User: The target is a bacterial 4-vinyl reductase (4VR) domain-containing protein: MHGIIFSELKKFVKKHDLVWEDLLKETGIGFKHYLPINEYPDSEMNLLSQIISQKTGVGSSELLENLGEHLVPTLYEMYKTLIKPEWKTLDVIENVEETIHSVVRLKNPGAHPPSLTCHRKSPDEVVVLYSSPRKMCSVAKGITKGLARSFQERVIISEDSCMHKGDSVCRISIRTG

The starting 77-residue minibinder is: MPELSAEELFEARMSFDDLLEIIEDLEEVPEEDRPEAKESLKEDFESLIKFLSKSGNPIARELAKILRPLYRLIFGR

Modelled complex:
């Protein structure tokens, strides 16, 4: 998992009056720093999300959705040059595989971004087939919400019963309007 | 010639800012834990220098040359 997500998680928990170093100790990770230039095991994100969920009483899916919203300003600034000036929320989502994930793979050949297939159904709707663990679908949902906020757009996100088929595939409908 | 990508520069700058914050917060770490925390910080700083030094971008390599004296100043070597 990209170190920037962990670095932003640290900022997120500070805003919510949690002590980052205590979380690291309680999970058994120890005195570790996460750098945006590095990758780290997904298991460490799972441990951190579990302890934060326990301490806050917020379910893991809701927590990850909130993290996804929190990530958007940083991710937008990081990938700003790949976003065309005429794009809004649905345009960015529709083009994320071609634009952002290809850059991640080129820079980091061992990177494992989620598999996305996007279908633009109308000027006001995109359907995303998202291949990832169910909890990572929650992050993508939060990123969508945060992106819509940055474009001053309202979105309606509906998630079909996507992860009941054994493979981590989610069908997400995103509508503006 | 390869250029430093905007994404690589963003990641390197963000990593450096994070390291500076960690240095500032080091005195808030319990005294019995500071040696481990300081060793982790040293390794992280070395990772940043290595990242920049191995870039195909000449500007990133020059940034690494600037960071090496800072490393010696901070860690006494």

Where do they meet?

Expert: The binder's first helix lies across target Ile4, Pro36, Thr74 and Met78, while its second follows the target loop from Phe31 to Asn38. All structures and binding outcomes here are predictions, with no measured affinities behind them.

User: What happens when the binder gets p.Glu11Asp, p.Asp18Glu and p.Glu36Gly?

Expert: The mutant scores far below the start. No reliable pose emerges. Originally, binder Glu11 hydrogen-bonds to target His2 and pairs with Lys107, binder Asp18 bonds to target Ser7, and binder Glu36 touches target Phe31. The shorter Asp11 may fall short of its partners, but the three effects are inseparable.

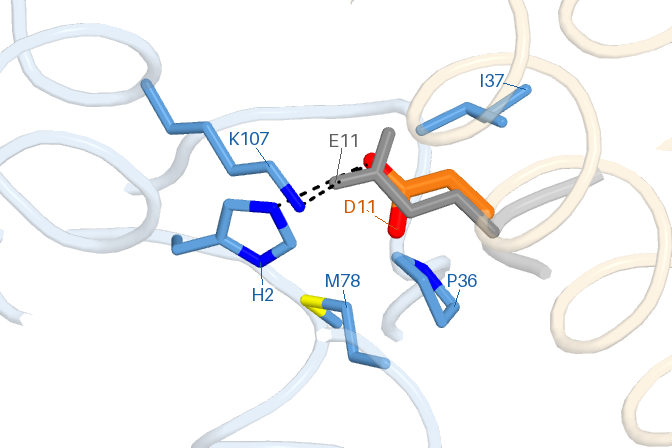
p.Glu11Asp beside target His2, Pro36 and Lys107, with the old side chain gray, the new one orange and target residues blue. Only one of the repeated predictions is pictured each time, with dashes for its possible hydrogen bonds; some don't hold up in repeat predictions, and the text doesn't count them.

User: And p.Ser40Asn, in the second helix?

Expert: It scores about level with the start. Asparagine keeps serine's hydrogen bond to the target Phe31 backbone but loses the one to His33. The start remains the current lead.

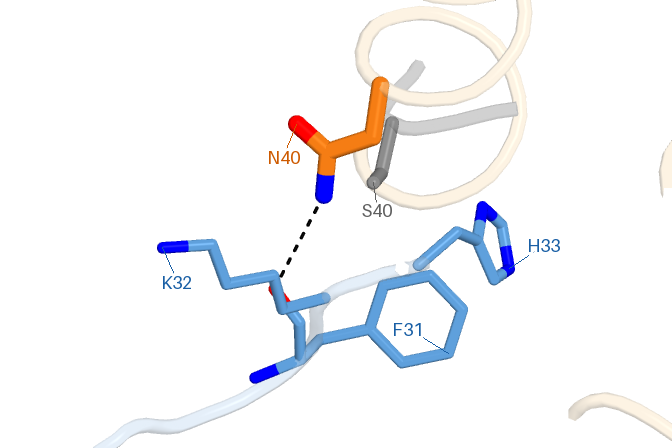
p.Ser40Asn with target Phe31, Lys32 and His33.

User: What about p.Glu11Gln, p.Asp18Ser and p.Phe51Ile?

Expert: This mutant underperforms badly in silico. Its placement is uncertain. Glutamine lacks the charge for a salt bridge to target Lys107, and the smaller residues at 18 and 51 might miss target Ser7 and Ile37. Any of these could matter.

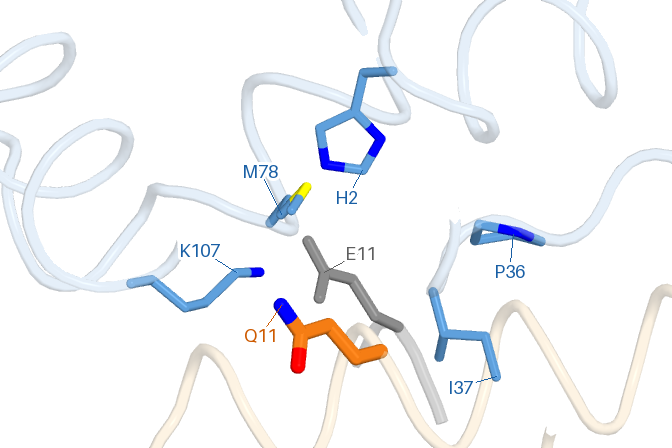
p.Glu11Gln, overlaid on the earlier pose, with target His2, Met78 and Lys107.

User: How does p.Met14Trp fare, in the first helix?

Expert: The modelled interaction gets much weaker, and no dependable pose remains. Methionine nestles among target Ile4, Glu8, Pro36 and Thr74, where a bulky, rigid indole probably cannot fit.

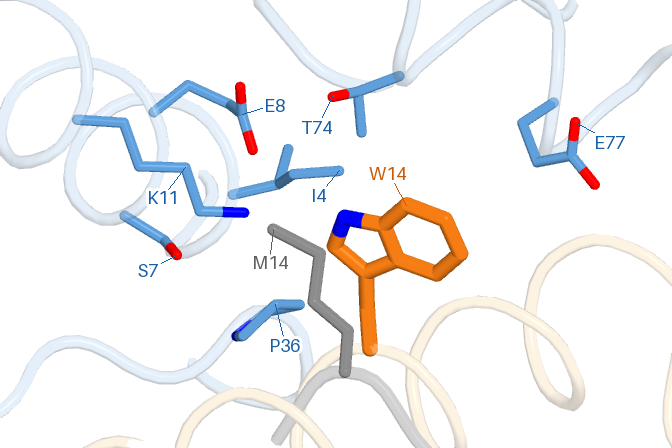
p.Met14Trp among target Ile4, Glu8, Pro36 and Thr74.

User: What of p.Ile22Arg, p.Asp25Ser and p.Ser40Lys?

Expert: Together they score below the current lead. Binder Arg22 still touches target His33, and position 25 gives up only a marginal contact. Binder Lys40 rests on target Phe31 without serine's hydrogen bonds, and binder Asp18 loses target Ser7. Added positive charge may also suit this lysine-rich surface poorly.

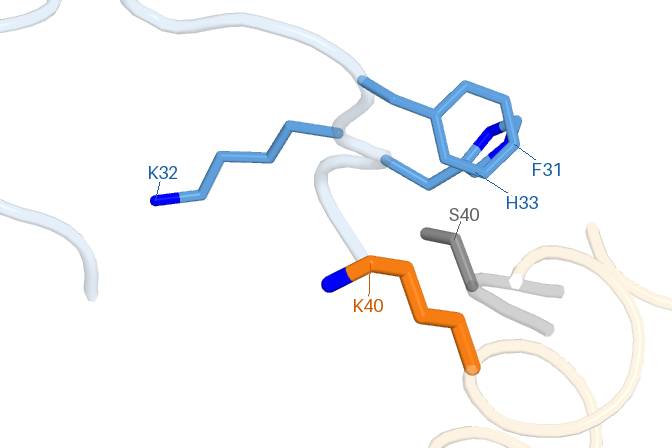
p.Ser40Lys near target Phe31, Lys32 and His33.

User: And p.Pro2Arg, p.Ile22Gly and p.Asp33Gly?

Expert: This mutant outperforms the start in silico and becomes the current lead, with all three carried forward. Position 2 has no lasting contact either way. The glycines only graze target His33 and Phe31, and the salt bridge to target Lys25 disappears. However, binder Asp25 now pairs with target Lys10, despite nearing the like-charged Glu21, and binder Pro30 meets target Phe31. Removing side chains may let the binder settle differently, though no single mutation can take credit.

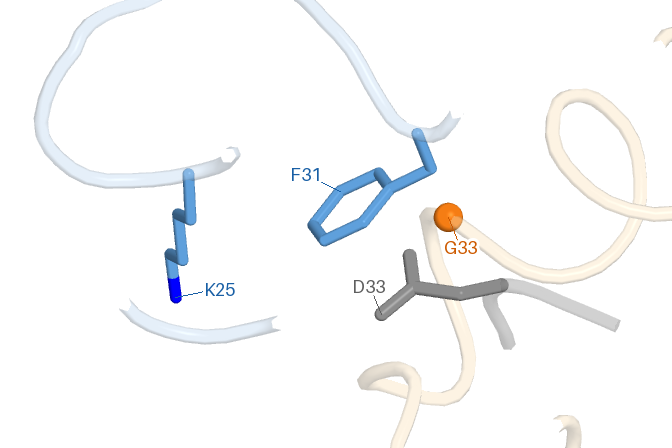
p.Asp33Gly with target Lys25 and Phe31.

User: How about p.Glu7Lys, p.Glu28Asp and p.Glu36Lys?

Expert: The result scores far below the current lead. Binder Lys7 still lies against target Met78 and Tyr79, but binder Asp28 leaves target Glu21. Binder Lys36 loses glutamate's contacts with target Gly30 and Phe31, including a backbone hydrogen bond. A looser hold on that loop is a plausible cause.

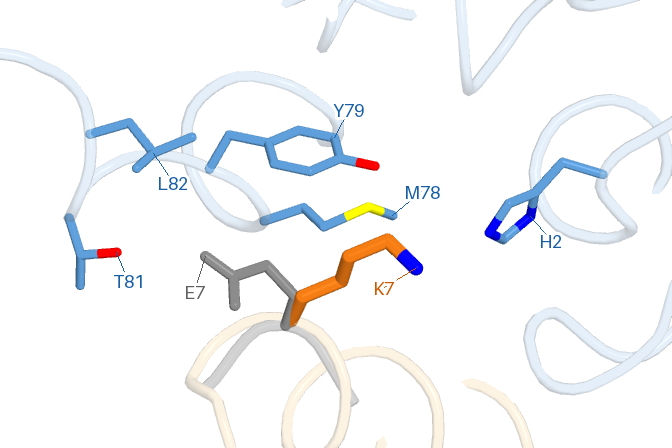
p.Glu7Lys beside target Met78, Tyr79 and Thr81.

User: What do p.Asp18Asn, p.Leu19Arg and p.Glu28Asp do?

Expert: They make the modelled interaction far weaker, leaving no trustworthy pose. In the current lead, these positions meet target Ser7, Leu35 and Glu21, respectively. Putting charged arginine against greasy Leu35 is a suspect, although it is not tried alone.

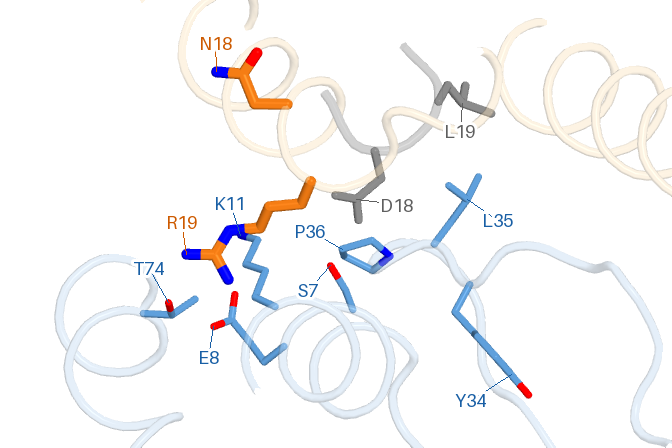
p.Asp18Asn and p.Leu19Arg, overlaid on the earlier pose, near target Ser7, Leu35 and Pro36.

User: And p.Asp44Asn, in the second helix?

Expert: The modelled interaction gets stronger, and this mutant becomes the current lead. Aspartate there only rests against target Leu35. Asparagine keeps that contact and hydrogen-bonds to target His33, including its backbone, while binder Asp18 also gains a backbone bond with His33. An amide can donate hydrogen bonds as well as accept them, and carries no charge to bury, which probably suits this loop.

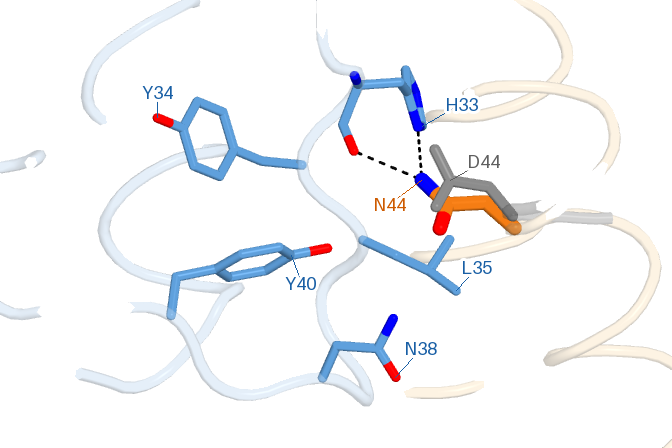
p.Asp44Asn with target His33, Tyr34 and Leu35.

User: What about p.Glu7Ala, p.Ser40Asn and p.Phe51Tyr?

Expert: The combination underperforms the current lead in silico. Binder Ala7 keeps target Met78 and Tyr79 but cannot make glutamate's hydrogen bond to Thr81. Binder Tyr51 still covers target Ile37. Binder Asn40 adds a bond to target His33, yet binder Asp18 loses its own, and binder Met14 leaves target Thr74.

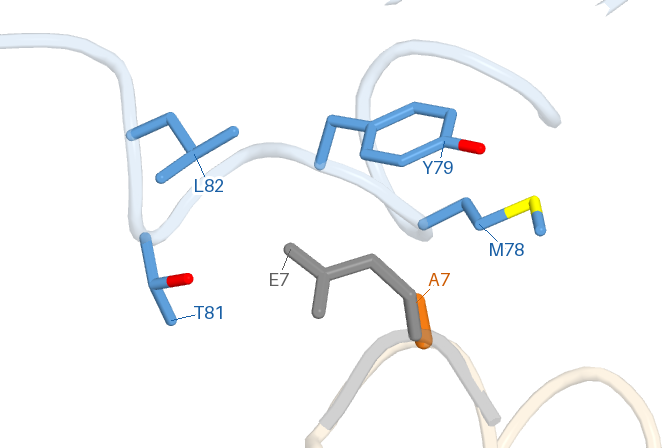
p.Glu7Ala near target Met78, Tyr79 and Thr81.

User: And p.Ser40Asn alone on this lead?

Expert: Here it scores below the current lead, unlike its neutral showing earlier. Like serine, asparagine touches target Lys32 and bonds to the His33 backbone, but binder Asp18 and Leu19 lose their His33 contacts. The larger side chain may displace a loop now also held by binder Asn44.

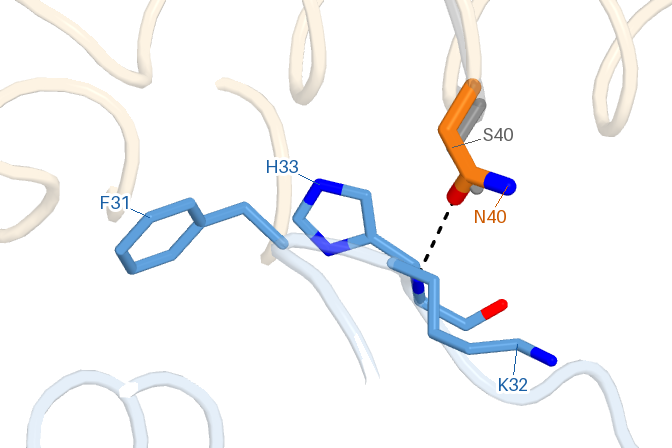
p.Ser40Asn beside target Phe31, Lys32 and His33.

User: How does p.Phe10Pro do?

Expert: Predicted binding gets much weaker. Phenylalanine covers target Thr74, Glu77 and Met78, whereas proline just brushes Glu77. Both the missing ring and proline's disruption of the first helix could contribute.

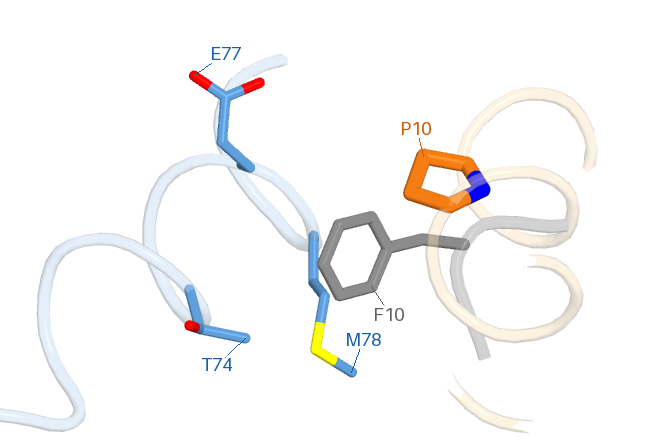
p.Phe10Pro with target Thr74, Glu77 and Met78.

User: What about p.Asp18Ile?

Expert: The modelled interaction is essentially unchanged, so the current lead stays. Isoleucine gives up hydrogen bonds to target Ser7 and His33 but lies against Leu35 and Pro36. Nonpolar packing seems to compensate.

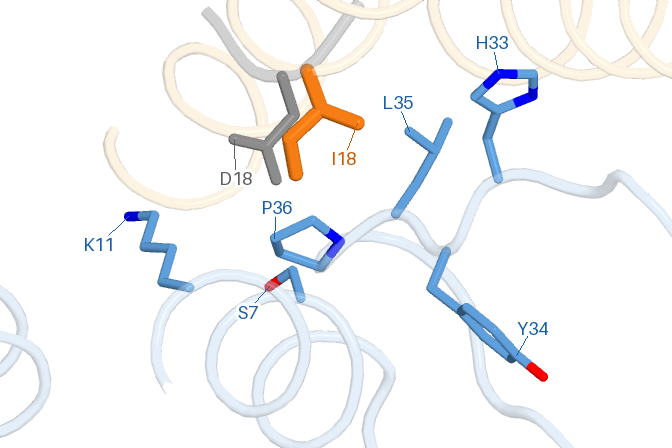
p.Asp18Ile near target Ser7, His33, Leu35 and Pro36.

User: And p.Glu36Gln?

Expert: It scores on a par with the current lead and is not kept. Glutamine preserves the contacts with target Gly30 and Phe31, backbone hydrogen bond included, so negative charge appears unnecessary here.

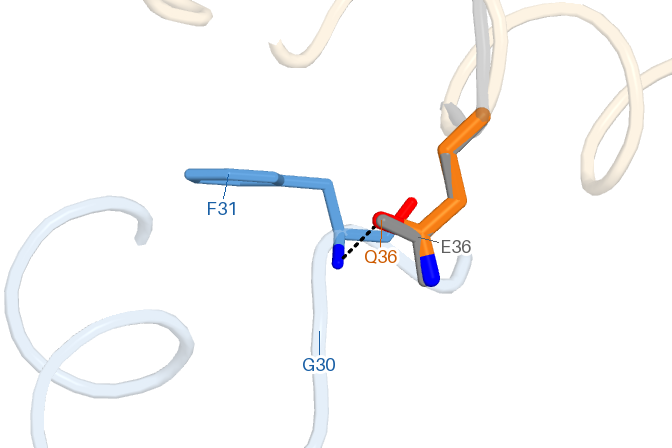
p.Glu36Gln with target Gly30 and Phe31.

User: What does p.Ala6Pro do?

Expert: There is no real change in silico, and the current lead holds. Proline meets target Thr81 more fully than alanine does. It is probably tolerated because it sits near the start of the helix.

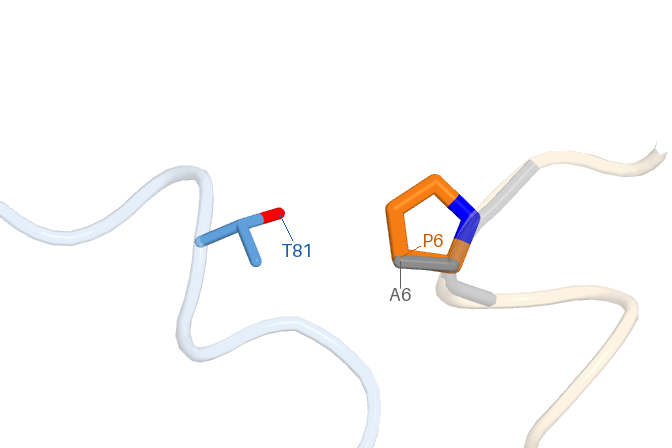
p.Ala6Pro beside target Thr81.

User: And p.Ser40Leu?

Expert: That mutant scores far below the current lead. Leucine leans on target Phe31, losing serine's Lys32 contact and His33 backbone bond, and binder Asp25 parts from target Lys10. A bulky nonpolar group seems ill suited to this stretch of backbone.

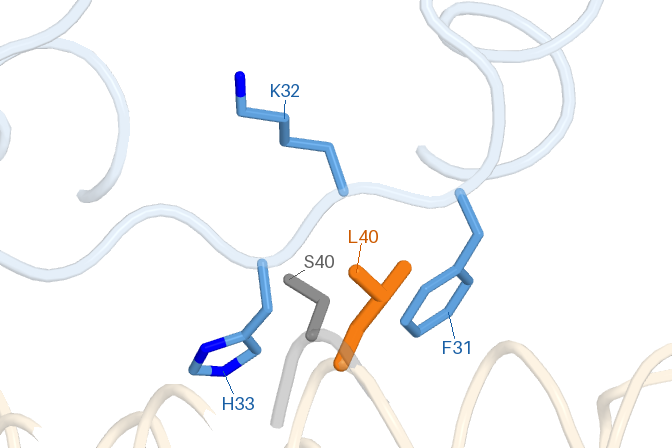
p.Ser40Leu near target Phe31, Lys32 and His33.

User: What about p.Asp18Ile, p.Gly33Asp and p.Glu36Gln together?

Expert: They roughly match the current lead in silico and are not kept. Binder Ile18 trades hydrogen bonds for packing on target His33, Leu35 and Pro36. Binder Asp33 restores the salt bridge to target Lys25, while binder Gln36 loses target Phe31. These shifts may cancel out.

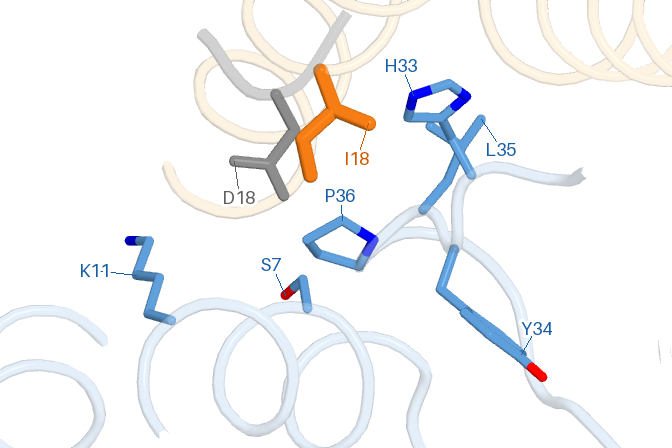
p.Asp18Ile with target Ser7, His33, Leu35 and Pro36.

User: Which design is best overall?

Expert: The one carrying p.Pro2Arg, p.Ile22Gly, p.Asp33Gly and p.Asp44Asn, which scores far above the start and has a confidently predicted interface: MRELSAEELFEARMSFDDLLEGIEDLEEVPEEGRPEAKESLKENFESLIKFLSKSGNPIARELAKILRPLYRLIFGR

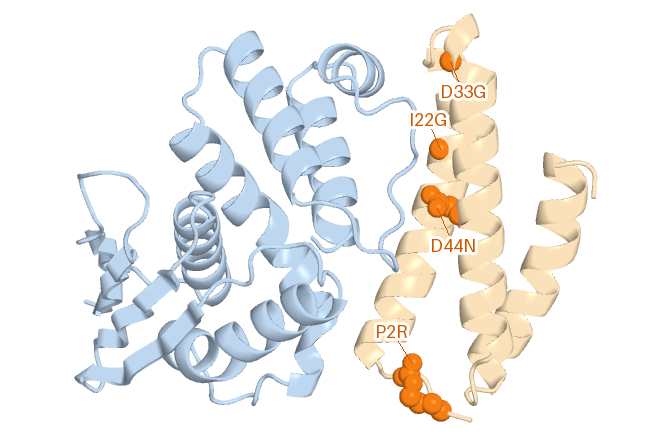
The final complex, target pale blue and binder pale orange, with side chains that differ from the start as orange spheres.

User: So what does this target want from a binder?

Expert: On the binder's first helix, the predictions favor phenylalanine at 10 over target Thr74 and Met78, and flexible methionine at 14 between target Ile4 and Pro36. Binder Glu11, facing target His2, and Leu19, facing Leu35, look worth keeping, though neither is changed alone. Position 18 accepts aspartate or isoleucine.

On the second helix, they favor hydrogen bonds to the target's Phe31–His33 stretch: glutamate or glutamine at 36, small polar serine at 40, and neutral asparagine at 44. Binder Leu48 and Phe51 supply nonpolar cover for target Ile37.

They disfavor proline at 10, tryptophan at 14 and larger side chains at 40. Less certainly, because the evidence comes from combined mutations, they argue against positive charge at 19 or 36.